The target is a DUF1033 family protein from Bacillales: MYEVIYMKADYEPWWMFEGWEEKVRHRQSFDNSEEATDYFERLLHEFRGKYENEAVKKEVFYAFWTEREKVFCEGCDEDLQVYHGIMLLLQKEGGY

The starting binder is a nanobody, numbered sequentially along its chain: EVQLVESGGGLVQAGGSLRLSCVASGISSSLDVMAWYRQPPGNERDWVATIFYLGTYLADSVKGRFTVSRDNAKNTLYLQMNSLEPEDTATYYCWDIFLDIWGQGTLVTVSS

Structure prediction before any mutation:
Amino acid sequence: MYEVIYMKADYEPWWMFEGWEEKVRHRQSFDNSEEATDYFERLLHEFRGKYENEAVKKEVFYAFWTEREKVFCEGCDEDLQVYHGIMLLLQKEGGY
Amino acid sequence: EVQLVESGGGLVQAGGSLRLSCVASGISSSLDVMAWYRQPPGNERDWVATIFYLGTYLADSVKGRFTVSRDNAKNTLYLQMNSLEPEDTATYYCWDIFLDIWGQGTLVTVSS
Repeated sequence: MYEVIYMKADYEPWWMFEGWEEKVRHRQSFDNSEEATDYFERLLHEFRGKYENEAVKKEVFYAFWTEREKVFCEGCDEDLQVYHGIMLLLQKEGGY
Repeated sequence: EVQLVESGGGLVQAGGSLRLSCVASGISSSLDVMAWYRQPPGNERDWVATIFYLGTYLADSVKGRFTVSRDNAKNTLYLQMNSLEPEDTATYYCWDIFLDIWGQGTLVTVSS
């Protein structure tokens, strides 16, 4: 099963820190890898039209952001950069 | 300020059909990517469908039974649900990915 995941967090999606699953905003599951890849690339296209900053890791982790979008971190007592993360993952039993 | 309002839910017998609407209120042309989700009683929200400006994608569990469409002139997203089954019972939500907002939901109950 392939999943396309949109998450919104104060870190890039490739870190996958503990609790990252709670940052997921949108999740789509596909049995077919071609359909999943098509969906993924379509979503990337839309985000490129909205956000000026982009970074990629391992071809399947994308981060999008705009400098002005920050979130206050009470534990840090500072504002952190918000990242819109889009990932293509192969879902396996117990993980990927 | 934009709000999403779902409507069209109700009680329907298995095999029946319903059409849900999601109306965006407010001044916005940023409804480029919209989605339907559903939350069965006691469960998490599950993805149902996504519509891009060009193209639609459906969850495997609803392919062939559900269709998504939009009317940009009315800022309205539709979900046409056919051949309804009891497992389709849920509160249905629309969601705008870029505004990151949800509607209040509309309850669909499918009786056997």

All structures and binding effects here are computed rather than measured, so they may be mistaken.

## Candidate 1: F52Q

How does the binder replacement F52Q fare against the working design, which for now is the starting nanobody?

It is predicted to fare far worse. Binder F52, in CDR2, lays its ring against Y39, R42, L43 and E46 on a target helix. With glutamine there, no reliable bound arrangement emerges. A flexible polar amide is probably a poor substitute for that broad nonpolar face.

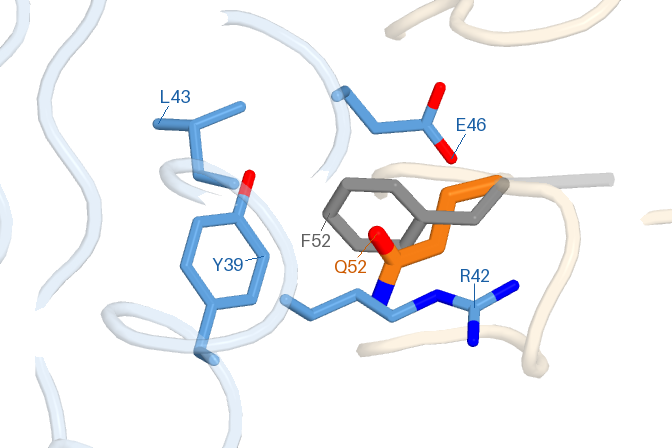
F52Q is overlaid on the working design's pose, with the old side chain gray, the new one orange and target Y39, R42, L43 and E46 blue. Throughout, dashed lines are the polar contacts of just the one model drawn; the text goes by what most predictions agree on, which may be fewer bonds.

## Candidate 2: T50S, L54A, D100N

If only improvements are worth keeping, does T50S with L54A and D100N qualify?

It doesn't; predicted binding falls sharply. In the working design's CDR2, T50 touches and hydrogen-bonds to target Y39, and L54 makes a backbone hydrogen bond with target R42. In CDR3, D100 forms a salt bridge with target R25. The candidate cannot be placed with confidence. Smaller side chains or the missing charge could be responsible.

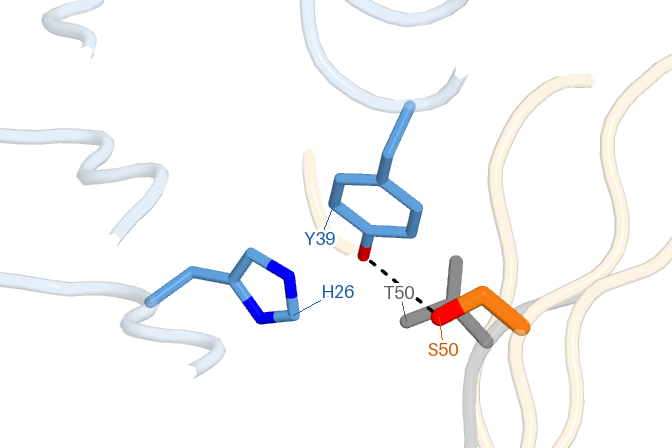
T50S is shown with target H26 and Y39.

## Candidate 3: F52P

Is the effect of F52P on affinity enhancing, neutral or detrimental?

Strongly detrimental, by prediction. The binder again loses the ring that covers target Y39, R42, L43 and E46, and no convincing complex results. Proline offers much less surface and also restricts the backbone, so it may distort CDR2 as well.

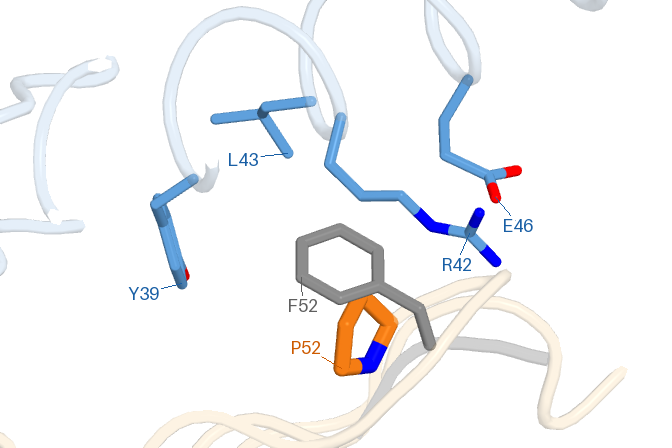
P52 from F52P is overlaid on the working design's pose beside target Y39, R42, L43 and E46.

## Candidate 4: V33L, L54E, Y57Q

Does a candidate with V33L, L54E and Y57Q gain or lose affinity?

It loses predicted affinity. In CDR1, L33 adds target L43 to valine's contact with E46. In CDR2, E54 lacks the backbone bond to target R42, while Q57 keeps target Y39 but gives up tyrosine's contact with E35 and hydrogen bond to D38. New backbone bonds form nearby, but binder D32 loses its salt bridge to target K50. The losses seem to outweigh the gains.

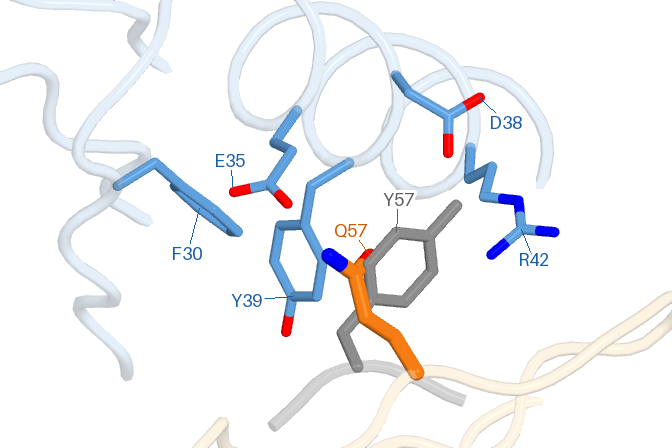
Y57Q is shown with target E35, D38, Y39 and R42.

## Candidate 5: Y53L, Y57V, D100A

Should Y53L, Y57V and D100A be expected to leave binding intact or change it?

Change it for the worse, according to the prediction. Binder position 53 in CDR2, previously without a lasting contact, gains a backbone hydrogen bond to target E46. However, V57 touches target Y39 and R42 without bonding to D38, and A100 rests against target R25 with no salt bridge. Nonpolar contact may not repay the lost polar interactions.

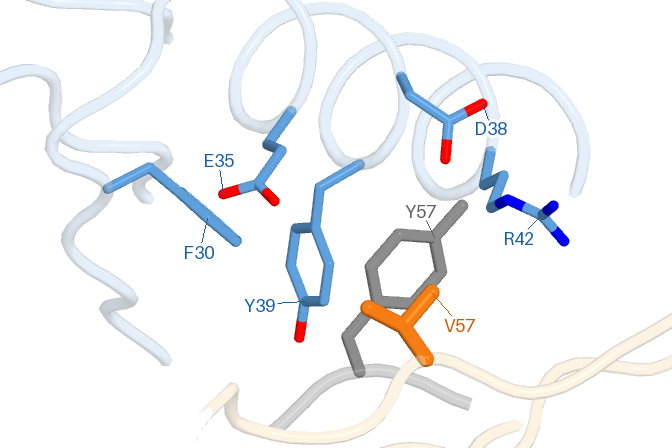
Y57V appears beside target E35, D38, Y39 and R42.

## Candidate 6: D32E, T50Q, F52Y

How does the combination of D32E, T50Q and F52Y compare with the working design?

Its predicted binding is far worse. Binder D32, in CDR1, pairs with target K50 while lying near the like charge of E46, and binder T50 and F52 both meet target Y39. All the replacements are larger, and the candidate has no dependable pose. Crowding around target Y39 is plausible, though the added hydroxyl of F52Y cannot be singled out.

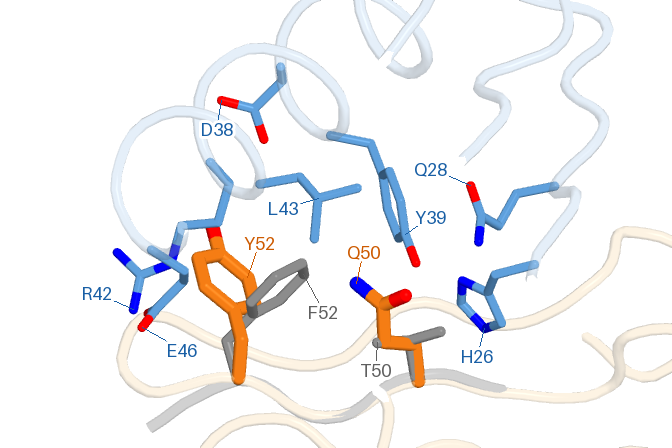
F52Y and T50Q are overlaid on the working design's pose near target H26, Y39, R42 and E46.

## Candidate 7: L54N, I97V, F98A

Does L54N with I97V and F98A earn a place on a budget reserved for better binders?

It doesn't; computed binding drops steeply. In CDR3, I97 lies against target Y6 and F47, and F98 nestles among target E46, F47, K50 and Y51. Shrinking both probably strips away useful nonpolar surface. The candidate's placement is uncertain, so the fate of binder position 54's backbone bond is unknown.

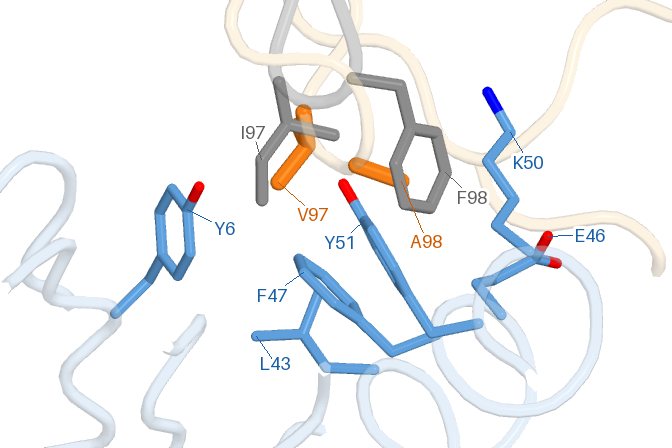
F98A and I97V are shown with target Y6, F47, K50 and Y51.

## Candidate 8: Y53L, W95R, F98I

Are Y53L, W95R and F98I together enhancing, neutral or detrimental?

They are predicted to be severely detrimental. Binder Y53 has no persistent partner, but W95 in CDR3 leans on target H26 and F98 covers the patch around target F47. No trustworthy complex emerges. Losing these CDR3 rings, with a positive charge replacing the tryptophan, is a likely cause.

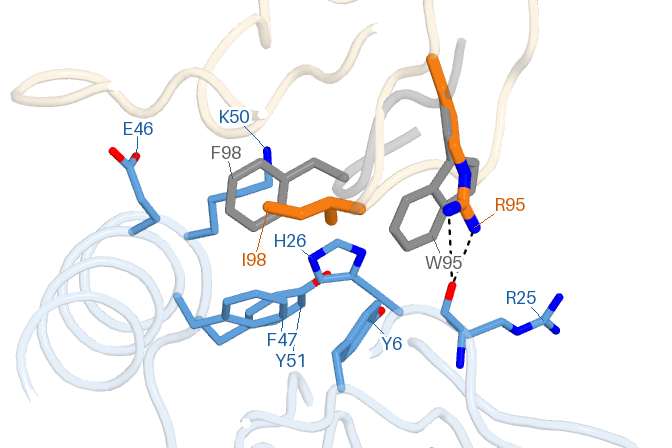
F98I and W95R appear with target R25, H26, F47 and Y51.

## Candidate 9: Y57T

Is affinity gained or lost with Y57T alone?

A great deal is lost in the prediction. Binder Y57 lies along target E35, D38 and Y39 and hydrogen-bonds to D38. With threonine, the binder finds no well-defined position. Threonine also has a hydroxyl, but presumably lacks the reach and flat surface that suit this stretch of helix.

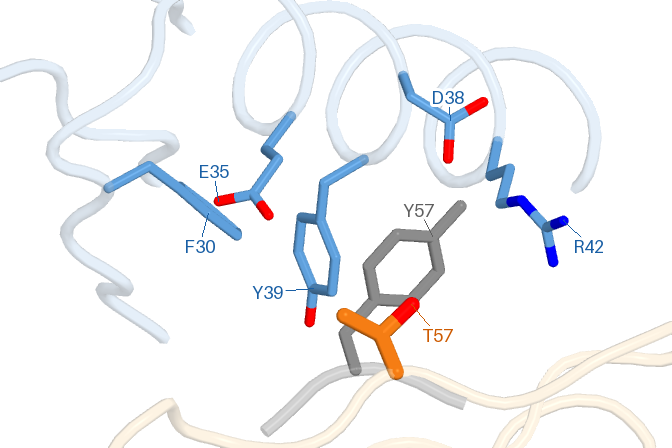
Y57T is shown beside target E35, D38 and Y39.

## Candidate 10: T50D, I97L, F98M

Will T50D, I97L and F98M preserve binding or alter it?

They are expected to alter it for the worse. Binder D50 keeps the hydrogen bond to target Y39 and adds others to H26 and Q28, and L97 adds contact with target H26. M98, however, misses target Y51, and framework W47 leaves target F30. The cost of burying a carboxylate and losing a ring may exceed what the extra hydrogen bonds return.

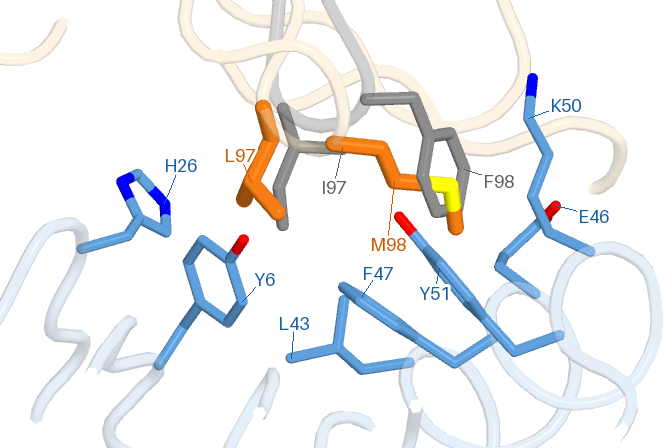
F98M and I97L are drawn with target Y6, H26, F47 and Y51.

## Candidate 11: V33R, L54E, F98I

How does a candidate carrying V33R, L54E and F98I fare?

About equally in predicted binding, so the working design stays. Binder R33 forms a salt bridge with target E46, and E54 forms one with target R42 while approaching the like charge of D38. I98 makes a backbone bond to target K50 but loses Y51, and binder D32's salt bridge disappears. The gains and losses appear to cancel.

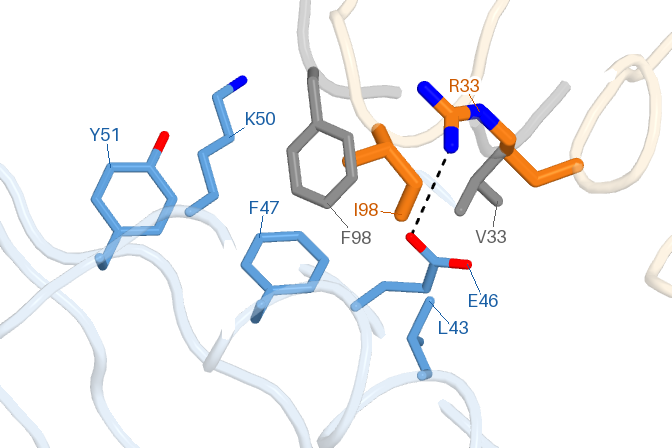
F98I and V33R are shown with target E46, F47, K50 and Y51.

## Candidate 12: S28G, V33F, Y53T

With room only for improvements, does S28G with V33F and Y53T qualify?

It qualifies; predicted binding goes up, and this becomes the working design. Where binder V33 meets only target E46, F33 also reaches L43 and F47. Binder T53 engages target E46 through backbone and side-chain hydrogen bonds, whereas Y53 has no stable contact. Binder position 28, in CDR1, has no lasting contact before or after.

Binder D32 loses both its salt bridge to target K50 and its unfavorable closeness to E46. Fuller nonpolar coverage and the new hydrogen bonds plausibly explain the gain, although no replacement is tested alone.

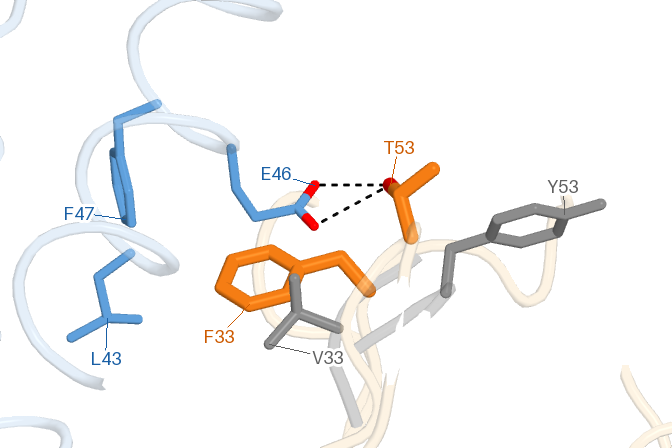
V33F and Y53T appear beside target L43, E46 and F47.

## Candidate 13: F98D

Does F98D count as enhancing, neutral or detrimental in the new working design?

Highly detrimental to predicted affinity. Binder F98 still sits among target E46, F47, K50 and Y51, and with aspartate no credible bound structure is found. Although target K50 offers a positive charge, a short acid is probably ill suited to a site lined by aromatic rings and a glutamate.

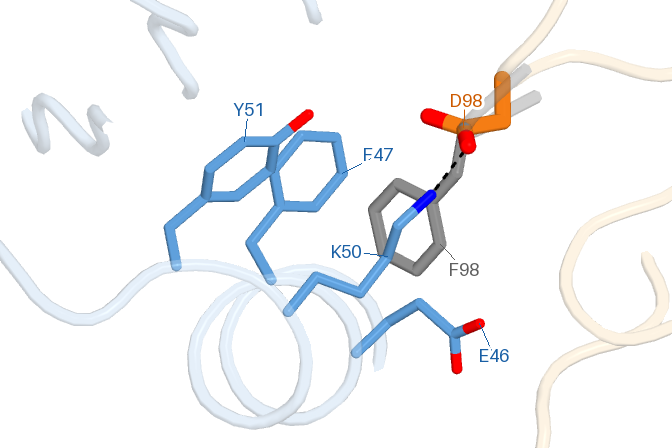
F98D is shown among target E46, F47, K50 and Y51.

## Candidate 14: F52V, L54I, Y57T

Do F52V, L54I and Y57T raise or lower affinity?

They lower computed affinity greatly. In the working design, F52 covers the target helix, L54 makes its backbone bond to target R42, and Y57 bonds to target D38 while touching Y39 and R42. The candidate's pose is unresolved. Losing both rings probably matters, as the earlier single replacements at 52 and 57 suggest.

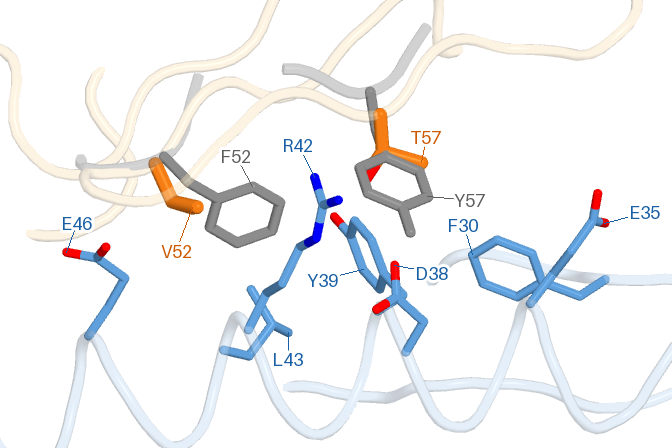
F52V and Y57T are drawn with target D38, Y39, R42 and L43.

## Candidate 15: L54E

Should L54E on its own leave binding intact or change it?

The predicted change is for the better, and L54E joins the working design. Binder E54 makes the same backbone hydrogen bond to target R42 as leucine, so the contacts do not explain the gain. Its earlier appearances, in a worse candidate and a level one, came with other replacements that may have masked its effect.

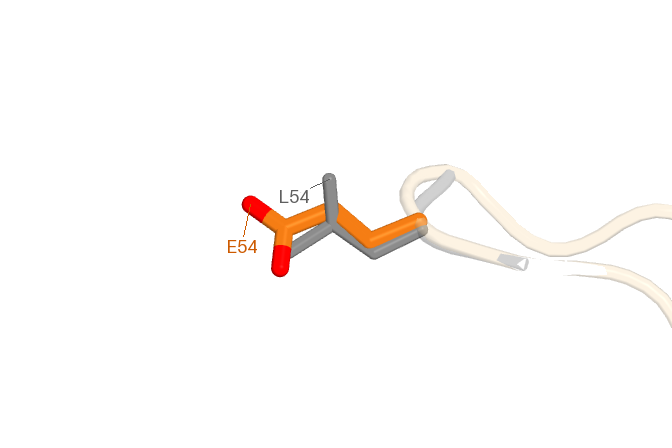
L54E is shown with no target residue close enough to be drawn.

## Candidate 16: D32S, G55L, D100E

How do D32S, G55L and D100E fare against the updated working design?

Far worse, in the prediction. Binder position 32 gives up only a glancing contact, L55 in CDR2 settles against target R42, and E100 keeps the salt bridges that D100 now makes with target K8 and R25. Elsewhere, binder F33 trades target E46 and F47 for H26, and framework Y37 loses its hydrogen bond to target H26. The added bulk may shift the binder into a poorer fit.

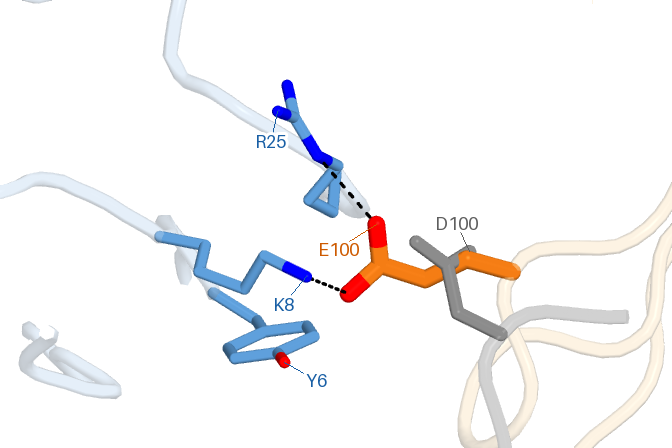
D100E appears with target Y6, K8 and R25.

## Candidate 17: T50E

If a replacement must improve binding to be kept, does T50E qualify?

It doesn't; modelled binding goes far down. Binder E50 retains threonine's contact and hydrogen bond with target Y39 and adds the same with H26. Meanwhile, binder W47 loses target H26, F33 loses target E46, and D100 loses its salt bridge to target K8. A longer, charged side chain here seems to disturb the surrounding interface.

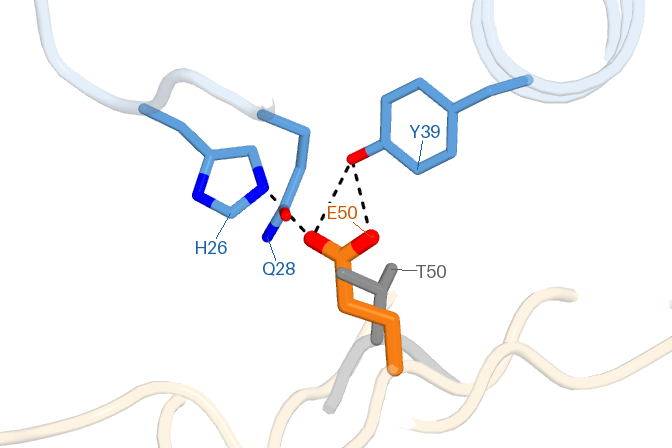
T50E is shown with target H26, Q28 and Y39.

## Candidate 18: T53H, F98Y, D100K

Is the combined effect of T53H, F98Y and D100K enhancing, neutral or detrimental?

Detrimental, by a wide predicted margin. The binder loses the threonine that bonds to target E46, adds a hydroxyl to the ring beside target F47, and reverses the charge facing target K8 and R25. No reliable pose remains. Charge repulsion is a reasonable suspect, but the effects cannot be separated.

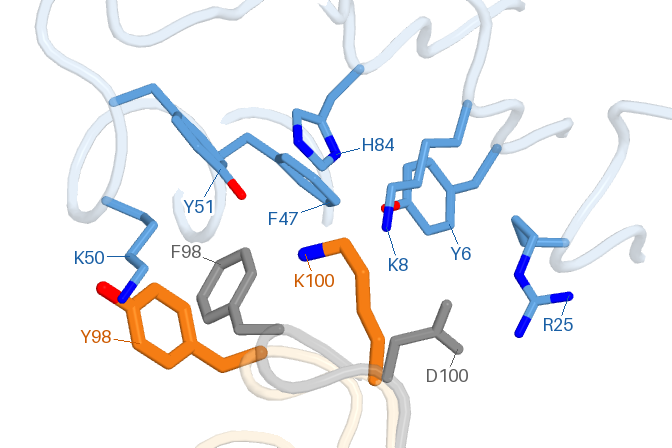
F98Y and D100K are overlaid on the working design's pose near target K8, R25, F47 and Y51.

## What the target wants

The best design overall carries S28G, V33F, Y53T and L54E: EVQLVESGGGLVQAGGSLRLSCVASGIGSSLDFMAWYRQPPGNERDWVATIFTEGTYLADSVKGRFTVSRDNAKNTLYLQMNSLEPEDTATYYCWDIFLDIWGQGTLVTVSS

It is predicted to bind better than the starting nanobody, with moderate confidence in its modelled interface.

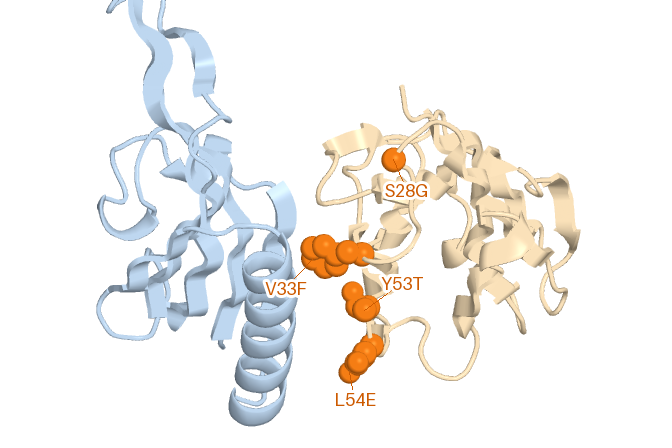
The whole final complex has the target pale blue, the binder pale orange and side chains that differ from the start as orange spheres.

The predictions favor aromatic coverage of the target helix. Binder F52 covers target Y39, R42, L43 and E46, Y57 reaches target D38 with a hydrogen bond, and F98 lies against target F47 and Y51. Each suffers badly when replaced alone, although isoleucine at 98 is tolerated in one combination. Binder F33 extends this coverage and T53 bonds to target E46, but they are supported only as a group with G28. Glutamate is favored over leucine at binder position 54, for reasons the contacts leave open.

On the target's strands, binder Y37, W47 and W95 gather around target H26, nonpolar I97 meets target Y6, and acidic D100 pairs with target K8 and R25. None of these is replaced alone, so their individual importance is less certain.

The predictions favor keeping a small, neutral threonine at binder position 50. They argue against acids at 50 or 98, against removing the rings at 52 or 57, and against adding local contacts at the expense of the fit elsewhere.